Client: The target is an XRE family transcriptional regulator from Gammaproteobacteria: MANEIGIPLGDFAQGKTQPELALLIGVSQSAVSQMLNSARDIRVQVDEKGACTAVEIRPIGSRRKARAA

The starting antibody Fv, numbered sequentially along each chain, is: VH: QVQLVQSGAEVKKPGASVKVSCKAFGYTFTDHSIHWVRQAPGQGLEWVGWINPDNGKTRYAQKFQGRVTMTRDTSISTAYMELSRLRSDDTAVYYCARLEIISGNVVLRYWGQGTMVTVSS VL: DIQMTQSPSSVSASVGDRVTIACQASQSILNFLNWYQQRPGKAPQLLIYKASSLQSGVPSRFSGSGSGTDFTLTINSLQPEDFATYYCQQNFLSIMTFGGGTKLEIK

The two are predicted to dock like this:
């Protein structure tokens, strides 16, 4: 893990079933399913105690949003 | 009780294939990944790969790419590892093991009894 | 792939001795390291997970320490049943890697 952002969820998920991922990340199995099936940029951050947290990376800025907003 | 029961010992000639089975008991088979680990006589443990029994996805150690195939049959809660183009240095005990999460950590907690595969001319 | 280097490859010791086994990863694996004990003719058994957490039923004479790349397993007051082979194993990503093993023999 060379980047402070975290491990891409797709990479972290390899070798693990959705129930296993739910236990590792501390979320519901349905939340795991939604994260895996989405286009969201989900990263798994691991602290010094080995605890895993899922975070979403979203671009900042208005250029990608409709100007009507 | 969680239990993994493997198929019996096999004797094969070089160039043949072997398919080892691992039948799971006492849990929902699709909820846990199955890992395969081998051990040549007098040697250390060597990870072969994993299969996710829910979706059938696999990953193999680079050493085995192109020669190993892992499959499963969810109707009988059984995982399989097939190794092709056998050579004498494939002689080993082959274990299946179930991945488990203990307090947020990944371990291989439950192991099959092992299947001896002997490759000799 | 993450390589695991285990040392020594074998050690001779007497009952009552203190033994330390080292394991080194080729890159940081945080604390995603397990230790297994294997008796002859048996499947490996989980001993320590998360570098330092004892599996249920494991005697307190076993301890693990380390993080990052350098890890140790220590056995205090060696008992006859402890003569076995010990393996470290990383599980940082989807690929698992075992150390080469340390065979602990009676002197």
């Amino acid at each position: 893990m060379a980047n402070e952002i975290g491990i891409p969820l797709g990479d972290f998920a390899q070798g693990k079933t959705q129930p296993e991922l739910a236990l590792l990340i501390g979320v519901s199995q349905s939340a795991v399913s939604q994260m895996l099936n989405s286009a969201r940029d989900i990263r798994v951050q691991v602290d010094e105690k080995g605890a895993c947290t899922a975070v979403e990376i979203r671009p900042i800025g208005s250029r990608r949003k409709a100007r009507a907003a | 009780q969680v239990q993994l029961v493997q198929s019996g010992a096999e004797v094969k000639k070089p160039g043949a294939s072997v398919k080892v089975s691992c039948k799971a008991f006492g849990y929902t088979f699709t909820d846990h990944s199955i890992h395969w680990v081998r051990q040549a006589p007098g040697q250390g443990l060597e990870w072969v790969g994993w299969i996710n029994p829910d979706n059938g996805k696999t990953r193999y150690a680079q050493k085995f790419q192109g020669r190993v195939t892992m499959t499963r049959d969810t109707s009988i809660s059984t995982a399989y590892m097939e190794l092709s183009r056998l050579r004498s240095d494939d002689t080993a005990v082959y274990y299946c093991a179930r991945l488990e999460i203990i307090s947020g950590n990944v371990v291989l907690r439950y192991w099959g009894q092992g299947t001896m595969v002997t490759v000799s001319s | 792939d993450i390589q695991m280097t285990q040392s020594p490859s074998s050690v001779s010791a007497s009952v009552g001795d203190r033994v330390t086994i080292a394991c080194q990863a080729s890159q940081s694996i945080l604390n995603f390291l397990n230790w297994y004990q294997q008796r002859p003719g048996k499947a490996p058994q989980l001993l320590i997970y998360k570098a330092s957490s004892l599996q249920s039923g494991v005697p307190s004479r076993f301890s693990g320490s380390g993080s990052g790349t350098d890890f140790t397993l220590t056995i205090n007051s060696l008992q006859p049943e402890d003569f076995a082979t010990y393996y470290c194993q990383q599980n940082f990503l989807s690929i698992m890697t075992f150390g080469g093993g340390t065979k602990l023999e009676i002197k």

Consultant: All structures and mutation effects here are inferred from computational predictions, not measured.

Client: The first candidate is VH S33->W/VH R59->Y/VH G104->F/VL F32->V. VH S33 hydrogen-bonds to target G15 and E20, VH R59 has no stable contact, VH G104 grazes target L24, and VL F32 rests against target V46.

Consultant: The predicted effect is negative, and no reliable pose emerges. Losing the serine's bonds may contribute, but no single mutation can be blamed.

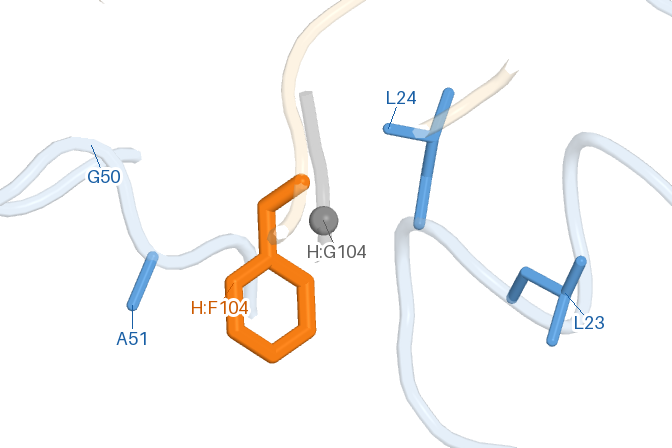
VH G104->F is overlaid on the earlier pose near target L23, L24, G50 and A51, with the old side chain gray, the new orange and the target blue. Each close-up shows one of several predicted models, with close polar atoms joined by dashes; the discussion ignores those that don't recur across predictions.

Client: What about VH N52->Y? The asparagine hydrogen-bonds to the target's K16 backbone and touches its T17.

Consultant: It is expected to hurt. The pose becomes uncertain, perhaps because the ring is too bulky here.

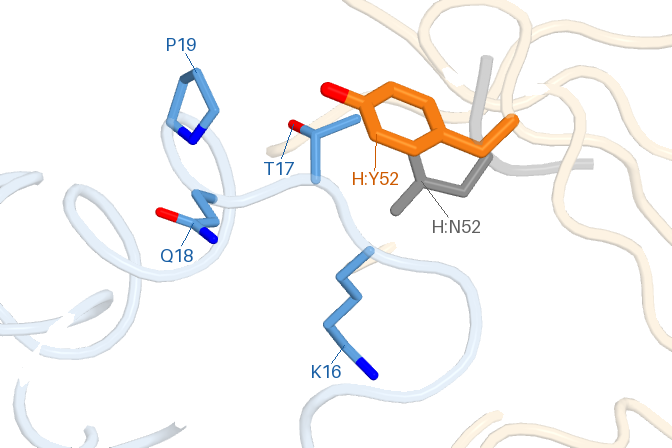
VH N52->Y is shown with target K16, T17, Q18 and P19.

Client: And VH S103->A, where the serine has no lasting contact?

Consultant: The predicted effect is neutral. Alanine doesn't engage the target either.

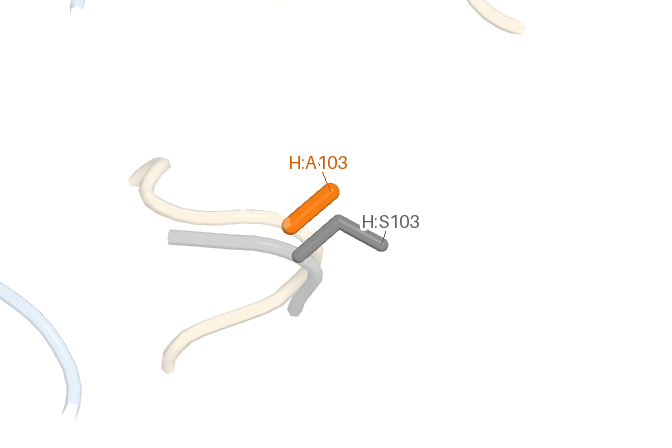
VH S103->A has no target residue nearby.

Client: Next is VH S33->W/VH W50->N/VH V106->I/VL L93->V. Besides the serine's bonds, this involves VH W50 against target Q14 and G15, VH V106 against target L24, and VL L93 against target I7.

Consultant: It underperforms in silico, without a dependable pose. Crowding at VH 33 or lost aromatic packing at VH 50 could be responsible.

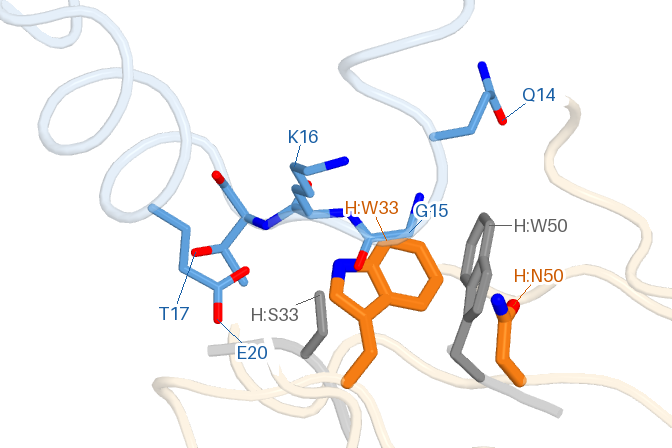
VH S33->W/VH W50->N appears with target Q14 through T17 and E20.

Client: Does VH N105->Q matter? The asparagine only brushes target L24.

Consultant: The modelled interaction holds steady. Glutamine makes the same marginal contact.

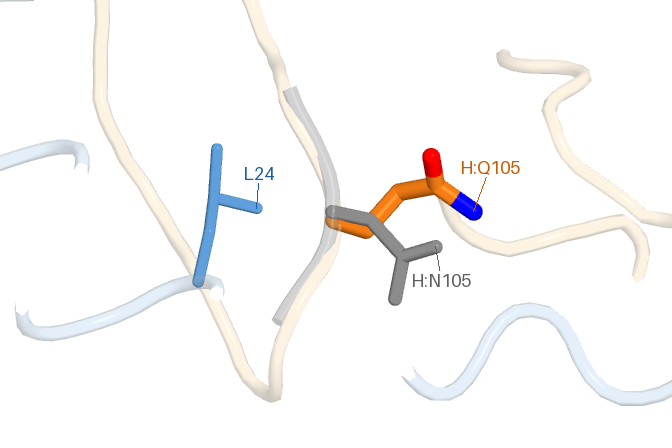
VH N105->Q sits beside target L24.

Client: Consider VH S33->R/VH L99->I/VL N31->D/VL S94->R. On the target, the old residues respectively bond to G15 and E20, lean on E20, bond to the K49 backbone and touch Q14.

Consultant: This is predicted to impair binding, and no trustworthy pose remains. Arginine may not fit the serine's place, though that mutation isn't isolated.

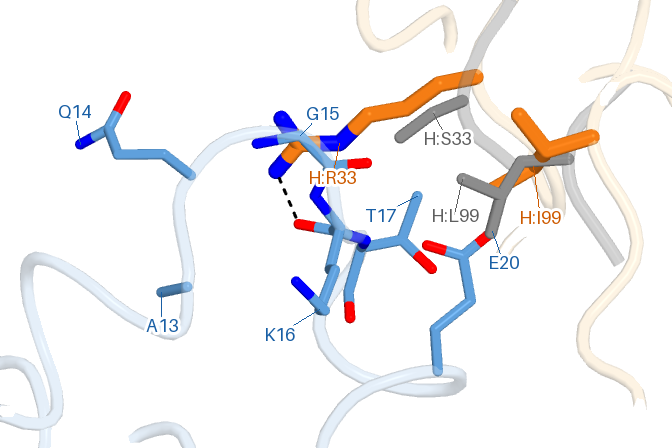
VH S33->R/VH L99->I is shown with target A13 through T17 and E20.

Client: What of VH K57->E? The lysine has no consistent target partner.

Consultant: Predicted binding is about the same. Glutamate finds no partner either, which probably makes the charge reversal tolerable.

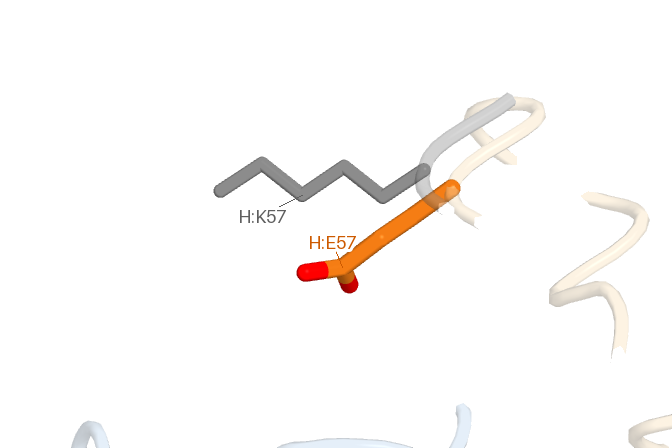
VH K57->E is drawn with no target residue in range.

Client: And VH T30->N, where threonine skims target T17?

Consultant: It performs comparably in silico, with asparagine just as peripheral. The starting sequence remains the working design.

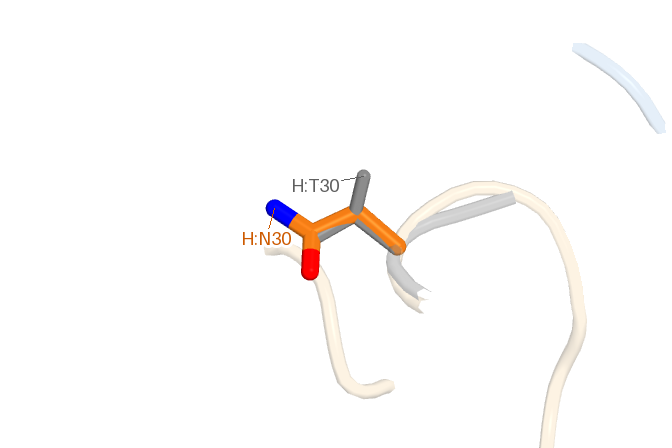
VH T30->N appears without target residues close enough to draw.

Client: How does VH N52->D fare, given the asparagine's contacts with target K16 and T17?

Consultant: Little change is expected. Aspartate keeps target T17 but loses the K16 bond, and contacts with target P19 and I7 disappear. Possibly in compensation, VH H35 bonds to the target's G15 backbone and VH W50 reaches its K16.

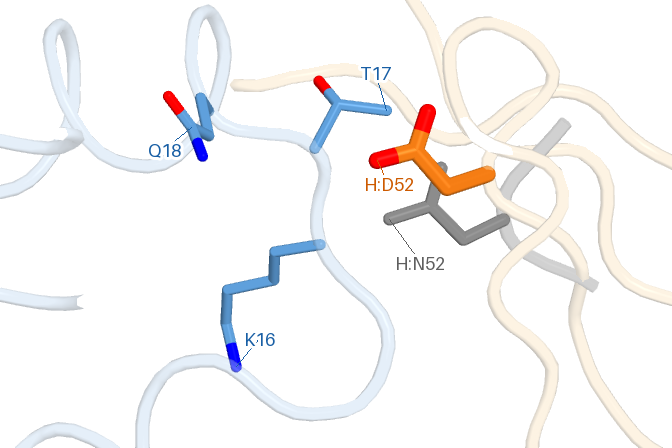
VH N52->D is shown near target K16, T17 and Q18.

Client: Next comes VL F32->W. The phenylalanine lies against target V46.

Consultant: The modelled interaction gets stronger, and this becomes the working design. Tryptophan retains target V46 and adds F12 and C52, so its larger ring probably covers this hydrophobic patch more fully.

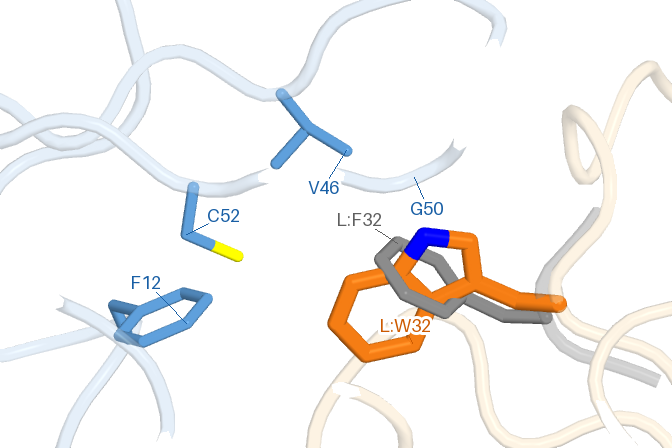
VL F32->W faces target F12, V46, G50 and C52.

Client: What about VH N52->M/VL L30->I/VL N31->T/VL W32->Q? The old target contacts are, respectively, K16 and T17, V46, the K49 backbone, and that hydrophobic patch.

Consultant: The predicted effect is neutral, so nothing carries forward. Both asparagines' bonds vanish, and VL T31 and Q32 only graze the target. New packing of VH M52 on target G15 and VL I30 on target E48 may offset that.

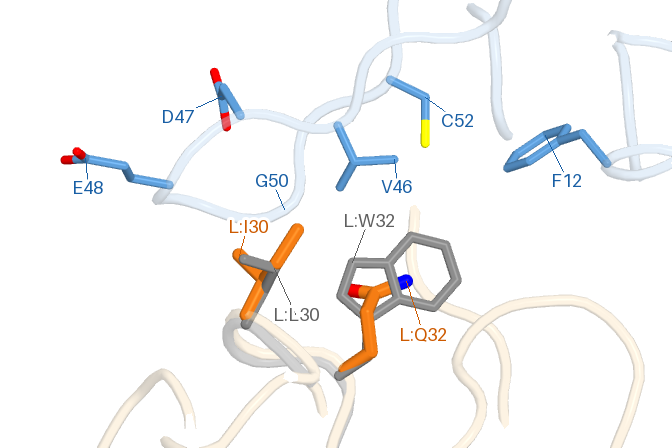
VL W32->Q/VL L30->I appears with target F12, V46, D47, E48, G50 and C52.

Client: And VH S33->L alone, replacing the serine bonded to target G15 and E20?

Consultant: The modelled interaction gets weaker. Leucine contacts target G15, K16 and T17, and its backbone still bonds to E20, but the hydroxyl's bonds are gone and VH N52 loses its contacts. Greasy bulk seems a poor substitute in this polar site.

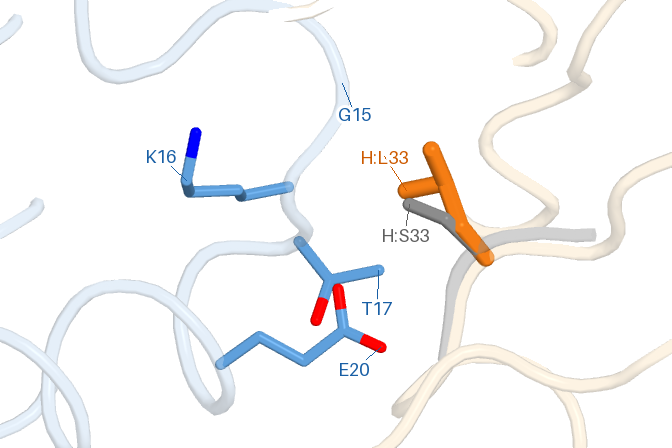
VH S33->L sits among target G15, K16, T17 and E20.

Client: What happens with VH H35->L? The histidine hardly reaches target G15.

Consultant: It is expected to hurt. Leucine makes no stable contact, and VH W50 and VL S94 lose their packing on target Q14, although VL gains bonds to target F12, K16 and G50. The histidine may help position its neighbours.

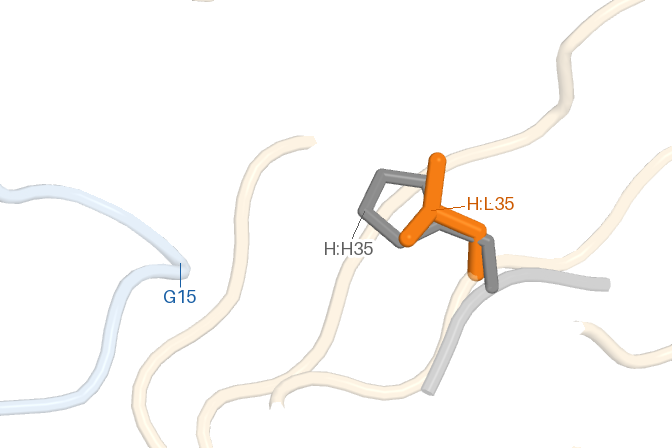
VH H35->L is shown near target G15.

Client: Consider VH T30->S/VH D31->I/VH R59->T/VL W32->K. VH T30 brushes target T17, VH D31 bonds to T17 and touches target P19, VH R59 now bonds to target Q14, and VL W32 covers the hydrophobic patch.

Consultant: It roughly matches the working design in silico and isn't kept. VH S30 and I31 preserve their contacts, the bond coming from the backbone at VH 31. VH T59 loses the bond to target Q14 and VH N52 disengages. VL K32 trades the patch for a bond to the target's G50 backbone, which, with added contacts from VH H35 and W50, may balance the losses.

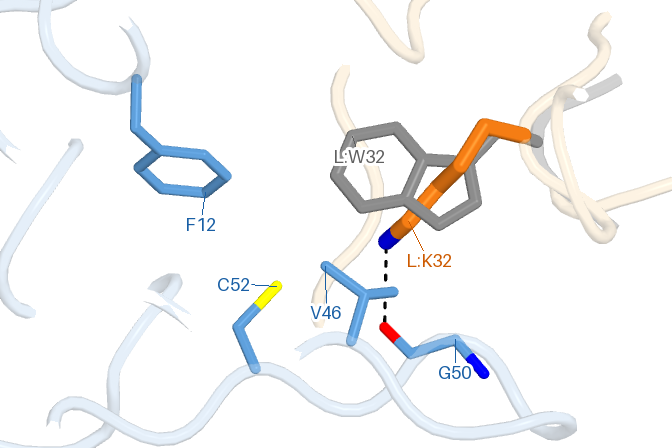
VL W32->K faces target F12, V46, G50 and C52.

Client: And VL N91->S, where the asparagine has no persistent contact?

Consultant: It is predicted to improve binding and joins the working design. Serine has no steady contact either, but VL W32 now also rests on target G50. The smaller residue may let the ring settle.

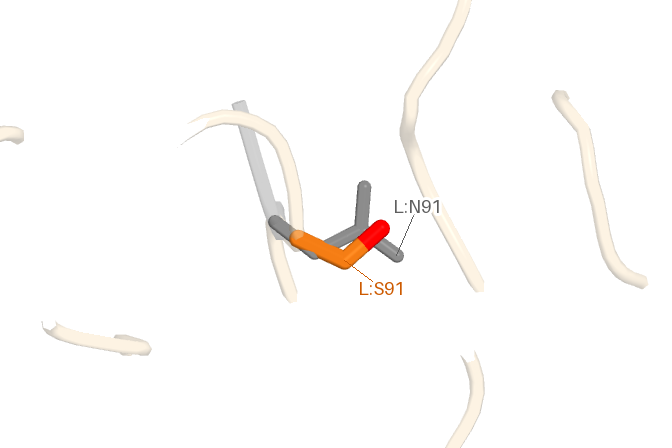
VL N91->S has no target residue within drawing range.

Client: What does VH N52->D do in this background? The asparagine still bonds to target K16 and touches T17.

Consultant: The predicted effect is strongly negative, so asparagine stays. As before, aspartate keeps target T17 and loses the bond, while VH W50 gains target K16. These contacts don't explain why a previously neutral mutation now costs so much.

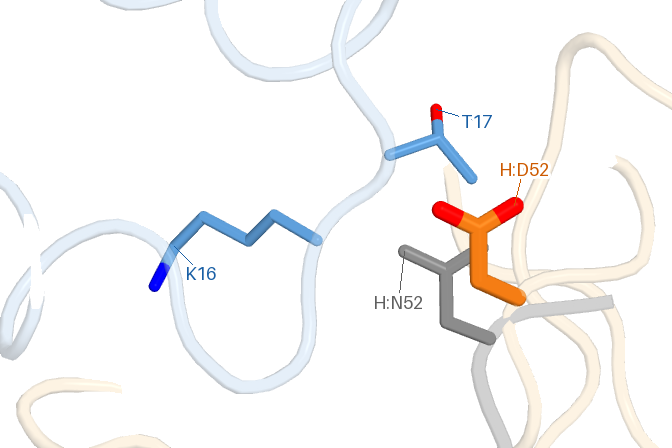
VH N52->D lies beside target K16 and T17.

Client: How about VH D31->S/VH S33->T/VH D54->G/VH I101->V? VH D31 contacts target T17 and P19, VH S33 bonds to target G15 and E20, VH D54 has no steady partner, and VH I101 lies against target E20, L23 and L24.

Consultant: This candidate outperforms the working design in silico and replaces it. VH S31 and V101 preserve their contacts, and VH G54 stays unengaged. VH T33 keeps the serine's bonds and adds packing on target G15, while VL N31 gains packing on target K49. Threonine's extra methyl may help, but the credit belongs to the whole set.

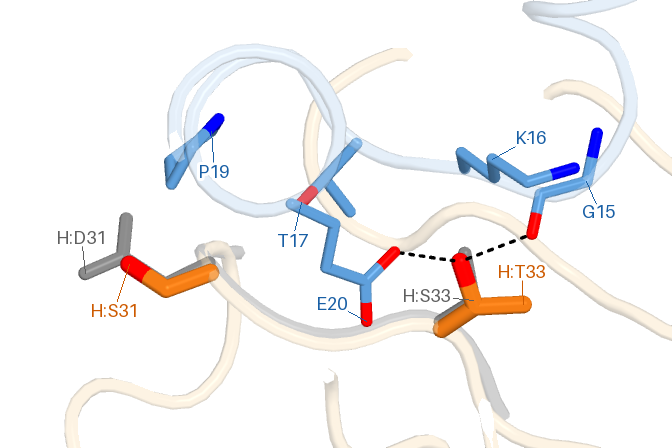
VH S33->T/VH D31->S appears with target G15, K16, T17, P19 and E20.

Client: Which design comes out best overall?

Consultant: The one carrying VH D31->S/VH S33->T/VH D54->G/VH I101->V/VL F32->W/VL N91->S. It far outperforms the start in silico, with moderate confidence in its predicted interface: VH: QVQLVQSGAEVKKPGASVKVSCKAFGYTFTSHTIHWVRQAPGQGLEWVGWINPGNGKTRYAQKFQGRVTMTRDTSISTAYMELSRLRSDDTAVYYCARLEVISGNVVLRYWGQGTMVTVSS VL: DIQMTQSPSSVSASVGDRVTIACQASQSILNWLNWYQQRPGKAPQLLIYKASSLQSGVPSRFSGSGSGTDFTLTINSLQPEDFATYYCQQSFLSIMTFGGGTKLEIK

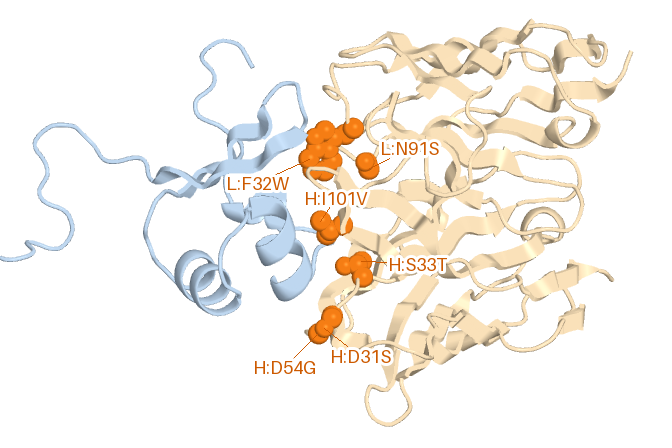
The whole complex shows the target in pale blue, the binder in pale orange and the mutated side chains as orange spheres.

Client: So what does this target want from a binder?

Consultant: The predictions favor hydrogen bonds to the target's Q14 to T17 loop and nearby E20. That means a small hydroxyl-bearing residue at VH 33 and preferably asparagine at VH 52, supported by VH H35 and W50. VH 31 bonds through its backbone and accepts varied side chains.

They also favor aliphatic residues at VH 99, 101 and 106 against the target helix bearing E20, L23 and L24. Tryptophan at VL 32 suits target F12, V46 and C52, with serine at VL 91, although polar replacements for that ring break even in some combinations. VL L30, N31 and S94 supply further contacts.

The changes to avoid are bulk at VH 33, leucine at VH 35, and tyrosine or aspartate at VH 52, where a mutation tolerated in one background is expected to hurt badly in another.